# Nanobody changes at the surface of a WD40 domain protein

The target is the anaphase-promoting complex subunit 4 WD40 domain-containing protein from Emiliania huxleyi.

Target sequence: MSSLRAFSPDGQQLAEAAPDGRLQLWDTGSSTLRQELARSSHLALRSTCVAWHGKSAAAALVAVGTDGGAVLLWDAARGELAHELRGHTQAVLDVAFDGADTLYSSGADKQVCCWSVSSGSLVHTFKAGKAAVHRLCLAPDGLHAALGGSAIRL

Starting nanobody, numbered sequentially: QVQLVESGGGSVQPGGSLRLSCVVSGYTFGIEVMGWFRQVPGKGLEWVSGIYTGNGRTYYADSVKGRFTISQDNAKNTVYLQMNSLKPEDTAMYYCAARVYLPPLGGYSPYWGKGTQVTVSS

Co-folded model of the target and the binder:
């Protein structure tokens, strides 16, 4: 299931996507709200999924999928929108980071988009088949799993 | 800009052979692993084979073991997939993938080719 919550890699922060498109960053140790991120142009869009970047080298990036088809990539450390990723023509269903520079998104448009995190560019698109992909399951890094880092489950 | 370009696809009868090639360009610092995935229309993406470019270790999905061989060129920028004893079930779009090191970002990231079609039919 796509989640509206994601822990930072060190477990110290929780990103929570509110239904109205606001992104809340909580301090898990104190249970206090540290930051709320929004742009007025995005508050009409419902958040559908959220993922926190799993490597510290990418430094506090949070991806938020929206029902309008955009993926919002927030720099949580700076409190700024790093990229607005537009490629899906229908709601984003799931997002998942893979490695240092890659984000995948799946959409109700039956596509899986592959994005460069650093440039915000659409790098590649896969068709999801006859049904949309509701959950992106990525194999963790390992000898055999390194090439199978993207596993599409229906 | 890292780019992966596949070639060598085509149509072949069952029992035939094809050799796919994947050339990687635009990278600066290194590739950890390269490999092949395939997709049958209406199905998910299936991993086929991989090679760790540094030590040469190779890996295969059970469905292709013994029939397909992955190898790399001495120039280290090209990977091949030799496909023997092809079956109609091997019909798919074949994608090359690589994990490439990106020093400004401090890690490896996957890159994908656009694919090359393989069709096995009478």
């Amino acid at each position: 299931m796509s989640s509206l919550r994601a822990f930072s890699p060190d477990g110290q922060q929780l990103a929570e996507a509110a239904p109205d498109g606001r992104l809340q960053l909580w301090d898990t140790g104190s249970s206090t709200l540290r930051q709320e991120l929004a742009r007025s142009s995005h508050l009409a869009l419902r958040s559908t999924c959220v993922a926190w970047h799993g490597k510290s080298a990418a430094a506090a990036l949070v991806a938020v999928g929206t029902d309008g088809g955009a993926v919002l990539l927030w720099d949580a450390a700076r409190g700024e929108l790093a990229h607005e990723l537009r490629g899906h023509t229908q709601a984003v269903l799931d997002v998942a980071f893979d490695g240092a520079d890659t984000l995948y998104s799946s959409g109700a448009d039956k596509q899986v988009c592959c994005w460069s995190v650093s440039s915000g560019s659409l790098v590649h698109t896969f068709k999801a088949g006859k049904a949309a992909v509701h959950r992106l399951c990525l194999a963790p890094d390992g000898l055999h799993a390194a090439l199978g880092g993207s596993a599409i489950r229906l | 800009q890292v780019q992966l370009v596949e070639s060598g696809g085509g149509s072949v009868q069952p029992g035939g052979s094809l050799r796919l090639s994947c050339v990687v360009s635009g990278y600066t610092f290194g590739i950890e692993v390269m490999g092949w995935f395939r997709q049958v229309p209406g199905k998910g993406l299936e991993w086929v084979s991989g090679i760790y470019t540094g030590n040469g270790r190779t890996y295969y999905a059970d469905s292709v073991k013994g029939r397909f061989t992955i190898s790399q060129d001495n120039a280290k920028n090209t990977v091949y997939l030799q496909m023997n004893s092809l079956k109609p079930e091997d019909t798919a779009m074949y994608y090359c993938a690589a994990r490439v090191y990106l020093p400004p970002l401090g890690g490896y990231s996957p890159y994908w080719g656009k694919g090359t079609q393989v069709t096995v039919s009478s």

All structures and binding effects described here are predicted by computation, and none is measured.

## Round 1: L to Y at position 102, L to R at 105, G to R at 106

A tyrosine and two arginines enter CDR3 of the starting binder, which has no reliable placement on the target. The variant ranks better and becomes the parent sequence.

Y102 lies against target D101 and hydrogen-bonds to target S118. R105 contacts target A100 and D101 and bonds to the A100 backbone, while R106 finds no lasting partner. The added hydrogen-bond donors and positive charge probably suit this acidic loop, although no single change can be credited.

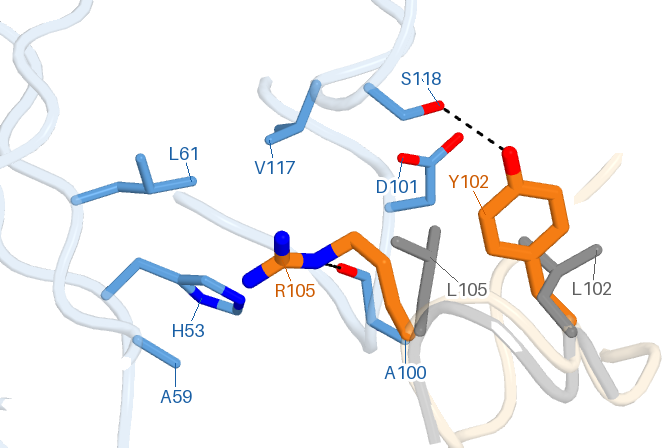
L to R at 105 and L to Y at 102 near target A100, D101 and S118, with old side chains gray, new ones orange and target residues blue. Throughout, dashed lines are the polar contacts of just the one model drawn; a bond that most other predictions lack is treated as absent in the text.

## Round 2: R to E at position 99, Y to D at 108

Acids replace two CDR3 residues: R99, which forms a salt bridge with target D98, and Y108, whose backbone bonds to that of target A100. The design ranks far worse and cannot be placed with confidence. Repulsion from target D98 and D101 is a likely cause.

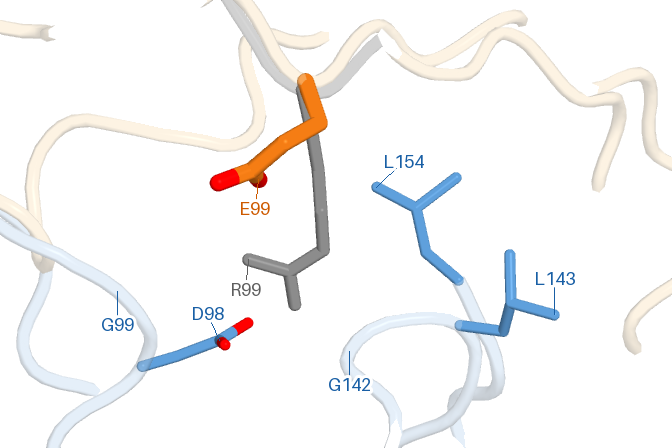
R to E at 99 near target D98, overlaid on the parent's pose.

## Round 3: A to L at position 98, R to P at 99, G to Q at 107

In CDR3, A98 grazes target L154, R99 pairs with target D98, and G107 brushes target A100. With all three replaced, the variant ranks much worse than the parent sequence and has no settled pose. Proline cannot form the salt bridge and may distort the loop, while the two larger side chains may crowd it.

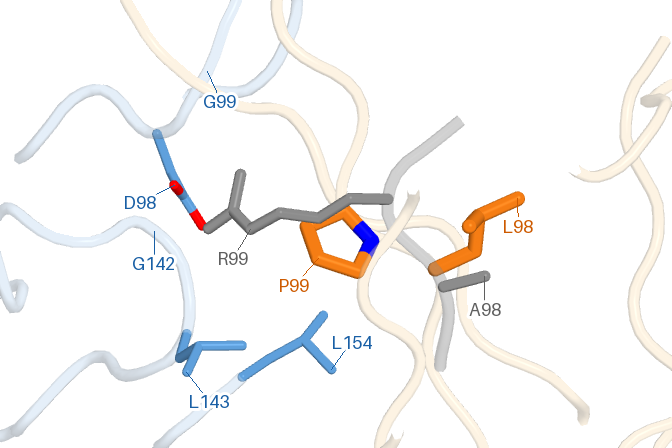
R to P at 99 and A to L at 98 on the parent's pose, with target D98 and L154.

## Round 4: Y to S at position 52, R to W at 105, P to S at 110

Binder Y52, in CDR2, rests on target L143. In CDR3, R105 engages target A100 and D101, and P110 sits against target D98 and T102. The combination ranks far worse, and its placement is uncertain. The serines offer less packing surface and tryptophan lacks arginine's charge, so several losses may contribute.

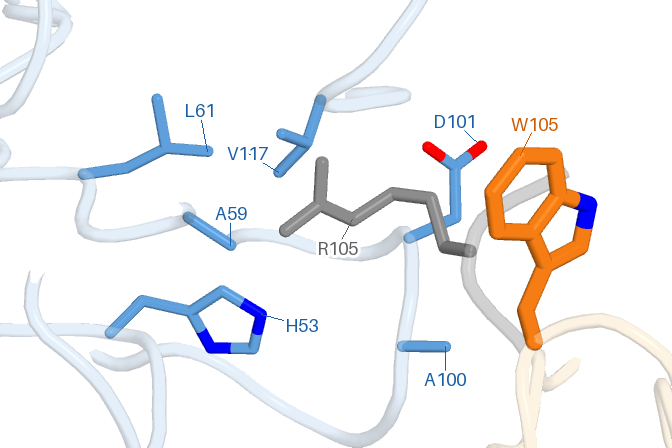
R to W at 105, superimposed on the parent's pose beside target A100 and D101.

## Round 5: V to I at positions 33 and 100, Y to L at 102

Binder V33 in CDR1 and V100 in CDR3, neither in steady contact, each gain a carbon. Y102, which touches target D101 and bonds to target S118, reverts to leucine. The result ranks far worse, with no dependable pose. Loss of the tyrosine's ring and hydroxyl is a plausible reason, though the isoleucines may also matter.

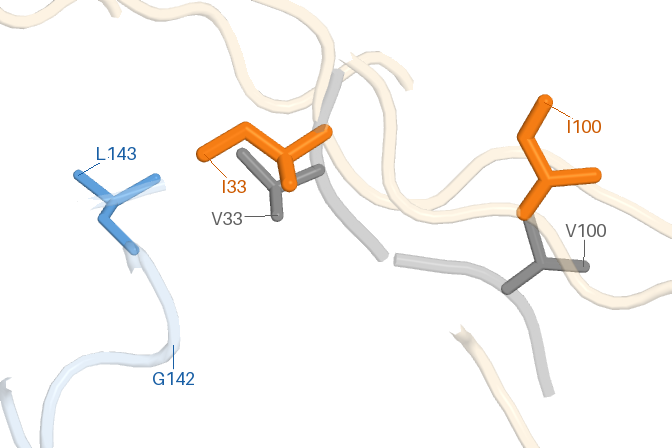
V to I at 33 and 100, with target G142 and L143.

## Round 6: S to G at position 109

This change removes the side chain of CDR3 residue S109, which hydrogen-bonds to the backbone of target D101. The design ranks far worse and no longer docks convincingly. Because the change comes alone, position 109 clearly matters to the prediction. Glycine may both forfeit the bond and make the loop too flexible.

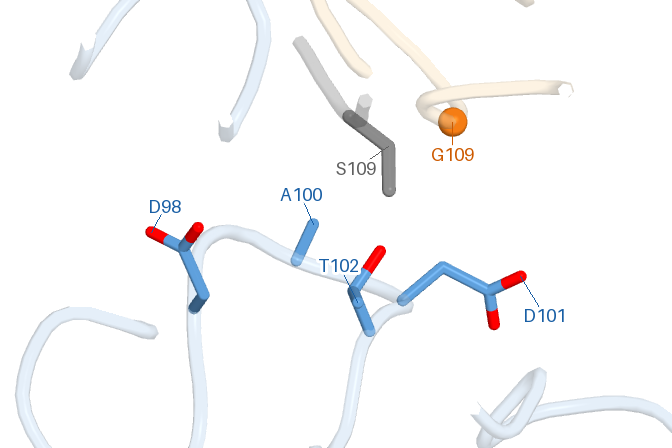
S to G at 109 beside target D101 and T102.

## Round 7: R to K at position 99, G to R at 107, P to V at 110

Binder R99 bridges to target D98, G107 lightly touches target A100, and P110 leans on target D98 and T102. Replacing them gives a design that ranks much worse and lacks a clear pose. Keeping a positive charge at 99 is not enough in this combination. Lysine's shorter reach or an altered loop shape could be responsible.

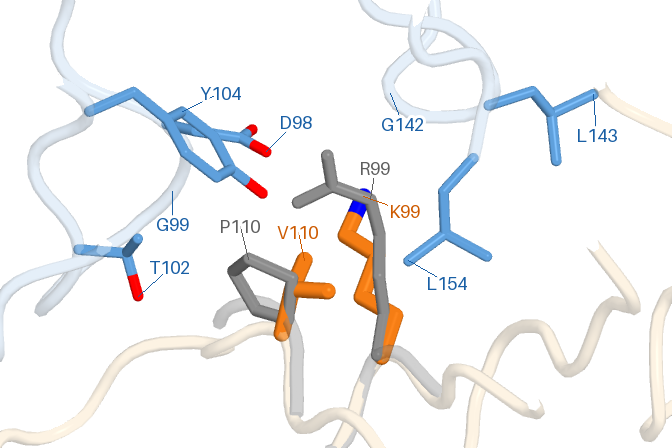
P to V at 110 and R to K at 99 on the parent's pose, near target D98 and T102.

## Round 8: Y to H at position 52, P to Q at 110

More polar residues replace binder Y52, which contacts target L143, and P110, which contacts target D98 and T102. The pair ranks far worse than the parent sequence, leaving the pose unresolved. Histidine may cover the leucine less well, and glutamine gives up the backbone restraint of proline.

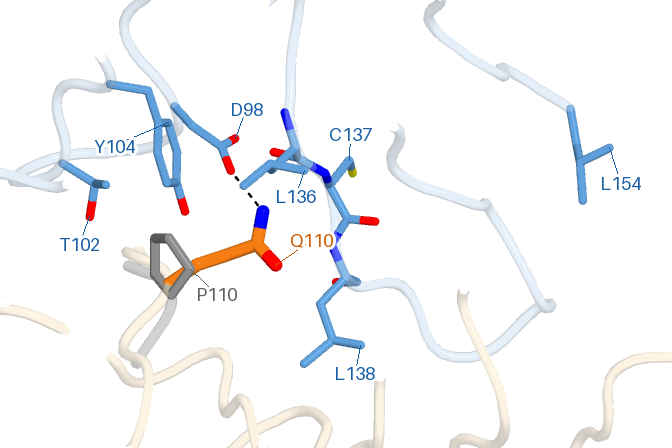
P to Q at 110 with target D98, T102 and Y104.

## Round 9: A to L at position 98, Y to N at 102, R to T at 105

Binder A98, just touching target L154, grows larger. Y102 and R105, which share target D101 and bond to target S118 and A100 respectively, both shrink. The variant ranks far worse, and no reliable complex emerges. Asparagine and threonine can form hydrogen bonds but are probably too short to reach the same partners.

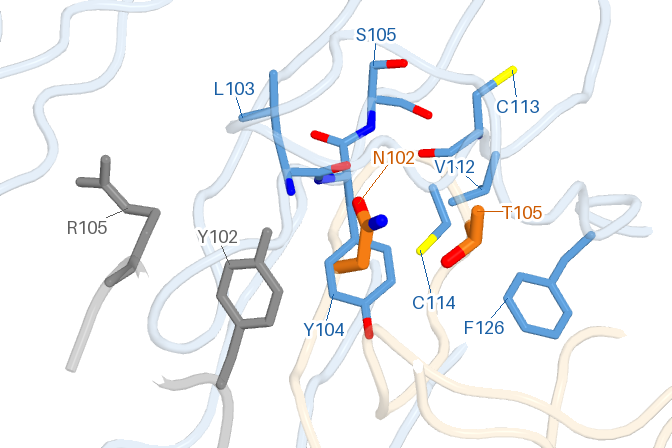
R to T at 105 and Y to N at 102, overlaid on the parent's pose with target Y104, C114 and F126.

## Round 10: R to K at position 105, G to L at 107, Y to D at 108

All three binder positions meet target A100: R105 and Y108 bond to its backbone, and G107 skims it. The changed design ranks much worse and has no firm placement. Lysine offers fewer bonding geometries than arginine, leucine may strain the turn, and aspartate adds negative charge near an acidic loop.

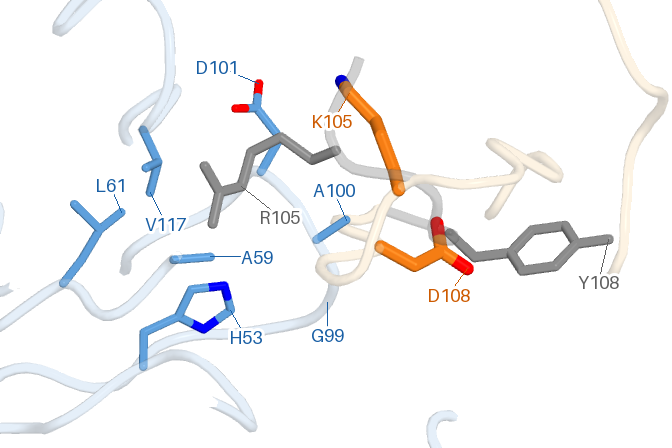
R to K at 105 and Y to D at 108 on the parent's pose, around target A100 and D101.

## Round 11: Y to R at position 59, A to L at 97

Arginine replaces Y59 in CDR2, which has no steady partner, and leucine replaces A97 in CDR3, which rests against target L154. This design ranks far better, and both changes pass into the parent sequence.

R59 forms a salt bridge with target D141 and lies against target L143. L97 keeps no consistent target contact, but framework Y95 gains one with target F126. The new charge pair may explain the gain, or leucine may adjust how the framework sits; the round does not separate them.

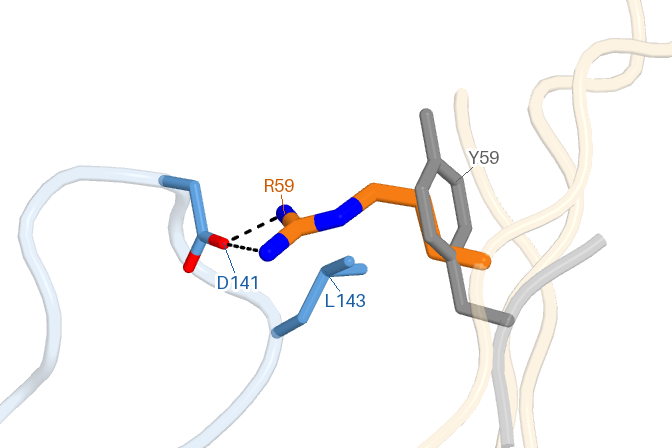
Y to R at 59 with target D141 and L143.

## Round 12: S to N at position 109

Binder S109 now touches target D101, bonds to its backbone and also bonds to target T102. With asparagine here, the design ranks better and becomes the parent sequence.

N109 retains those contacts and adds a bond to the backbone of target T102. Nearby, binder Y102 trades packing against target S118 for target A100 but keeps its hydrogen bond. The longer amide seems to reach more backbone than serine does, which also fits the poor result for glycine.

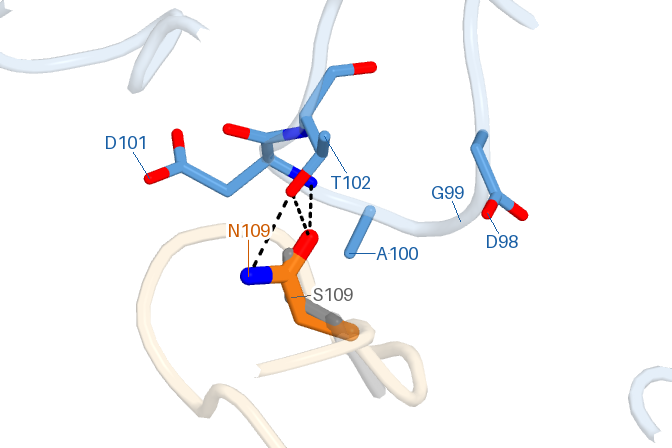
S to N at 109 alongside target D101 and T102.

## Round 13: R to G at position 99, Y to F at 108

Binder R99 pairs with target D98 and by now also bonds to the backbone of target G142. Y108 makes a main-chain bond to target A100. The variant ranks far worse, without a credible pose. Losing arginine is the likelier cause, since phenylalanine could still make the main-chain bond.

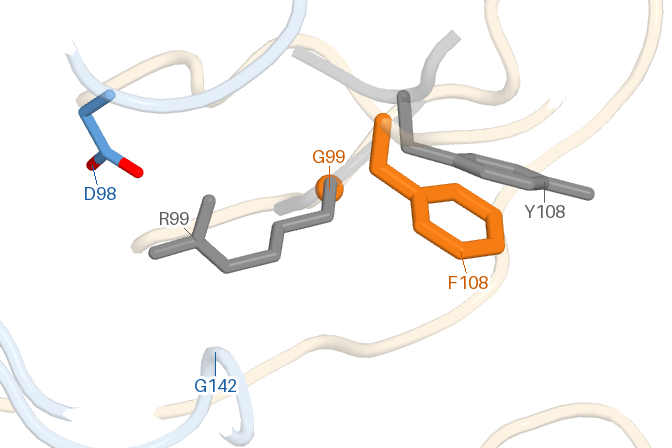
Y to F at 108 and R to G at 99 on the parent's pose, with target D98 and G142.

## Round 14: Y to N at position 102, G to P at 107

Binder Y102 covers target A100 and D101 and bonds to target S118, whereas G107 only grazes target A100. Together the changes rank much worse, and the placement becomes uncertain. Asparagine removes the aromatic surface, and proline may forbid a turn that glycine allows.

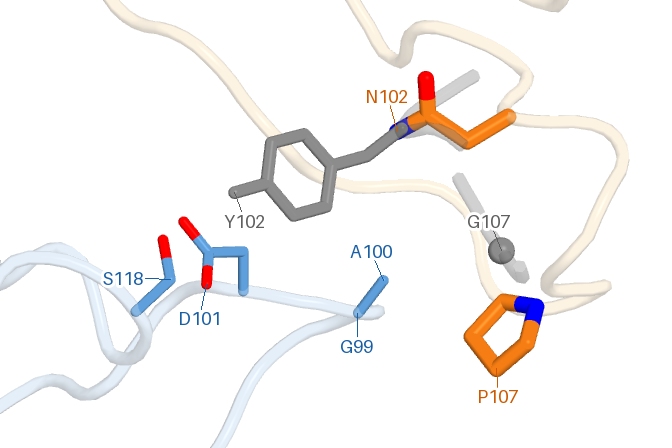
Y to N at 102 and G to P at 107, laid over the parent's pose near target A100, D101 and S118.

## Round 15: G to N at position 50

An amide side chain is added at G50 in CDR2, which has no persistent target contact. The design ranks about the same, and the parent sequence keeps glycine. N50 also finds no partner, which probably explains the neutral result.

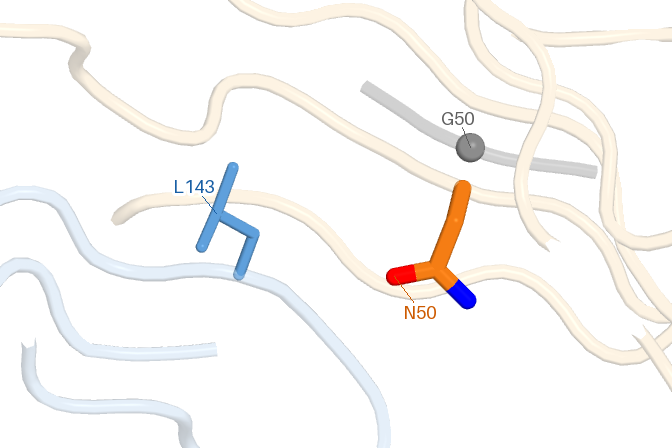
G to N at 50 with target L143.

## Round 16: V to L at position 33

Leucine replaces binder V33, which at this stage sits against target L143. The ranking is essentially unchanged, so valine stays. L33 touches the same residue, suggesting that either aliphatic side chain serves this hydrophobic contact.

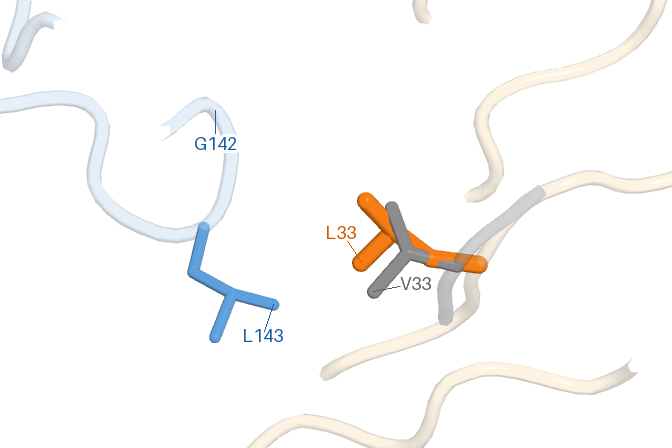
V to L at 33 beside target G142 and L143.

## Round 17: V to H at position 33, G to W at 50, R to L at 99

Binder V33 contacts target L143, G50 has no regular partner, and R99 holds target D98 and G142. The triple change ranks far worse and yields no trustworthy pose. Leucine cannot replace arginine's polar bonds, and the two new rings may crowd the area around target L143.

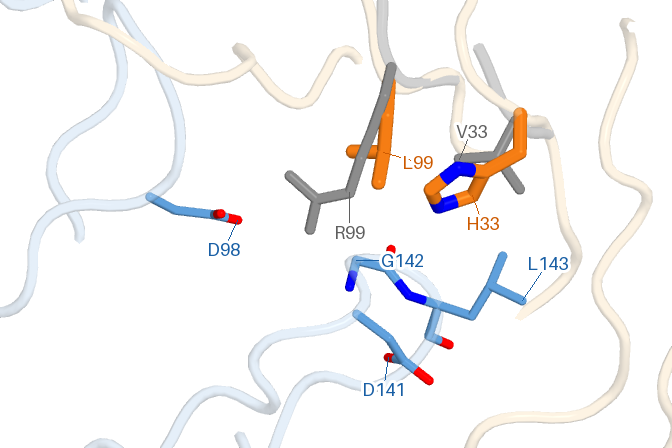
R to L at 99 and V to H at 33 on the parent's pose, with target D98, G142 and L143.

## Round 18: V to I at position 33, R to E at 105, P to R at 110

Binder V33 meets target L143, and P110 meets target D98 and T102. R105 bonds to target H53 and the A100 backbone while touching D101. The variant ranks far worse, with its placement undetermined. Charge reversal near target D101 and loss of the compact proline are likelier causes than the conservative isoleucine.

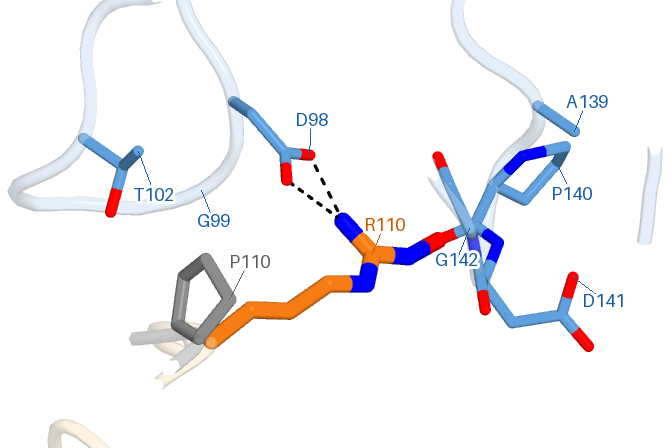
P to R at 110 with target D98, T102 and D141.

## The final design and what the target favors

The best design comes from round 12 and carries Y102, R105, R106, R59, L97 and N109. It ranks far better than the start and has a confidently predicted interface.

Final sequence: QVQLVESGGGSVQPGGSLRLSCVVSGYTFGIEVMGWFRQVPGKGLEWVSGIYTGNGRTRYADSVKGRFTISQDNAKNTVYLQMNSLKPEDTAMYYCLARVYYPPRRGYNPYWGKGTQVTVSS

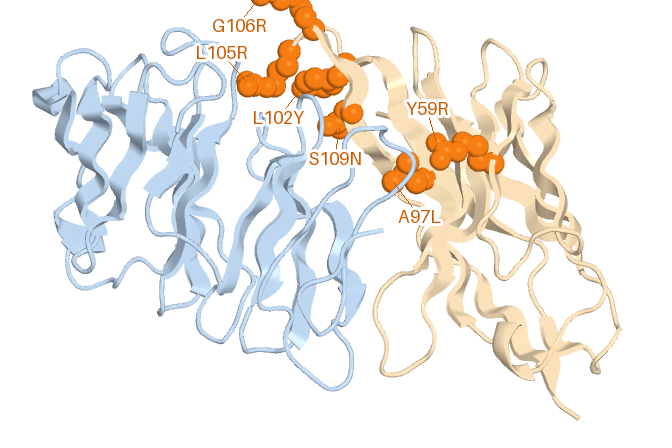
The final complex, with the target pale blue, the binder pale orange and side chains that differ from the start as orange spheres.

The predictions favor a CDR3 that complements the acids and exposed backbone from target D98 to T102. That means arginine at binder positions 99 and 105, tyrosine at 102, proline at 110 and probably glycine at 107. At 109, asparagine is preferred to serine and strongly to glycine. Only this last preference rests on single changes; the others are inferred from combinations.

Hydrophobic contacts surround this polar core. Binder Y52 and an aliphatic residue at 33 cover target L143. In the framework, F37 and W47 meet target H144 and L154, while L45, Y95 and W112 gather on target F126. Binder R59 and L97 are favored as a pair, although neither is among the final model's steady contacts.

The predictions argue against adding acids to this CDR3, shortening its hydrogen-bonding side chains, or altering the glycine and proline pattern that probably shapes it.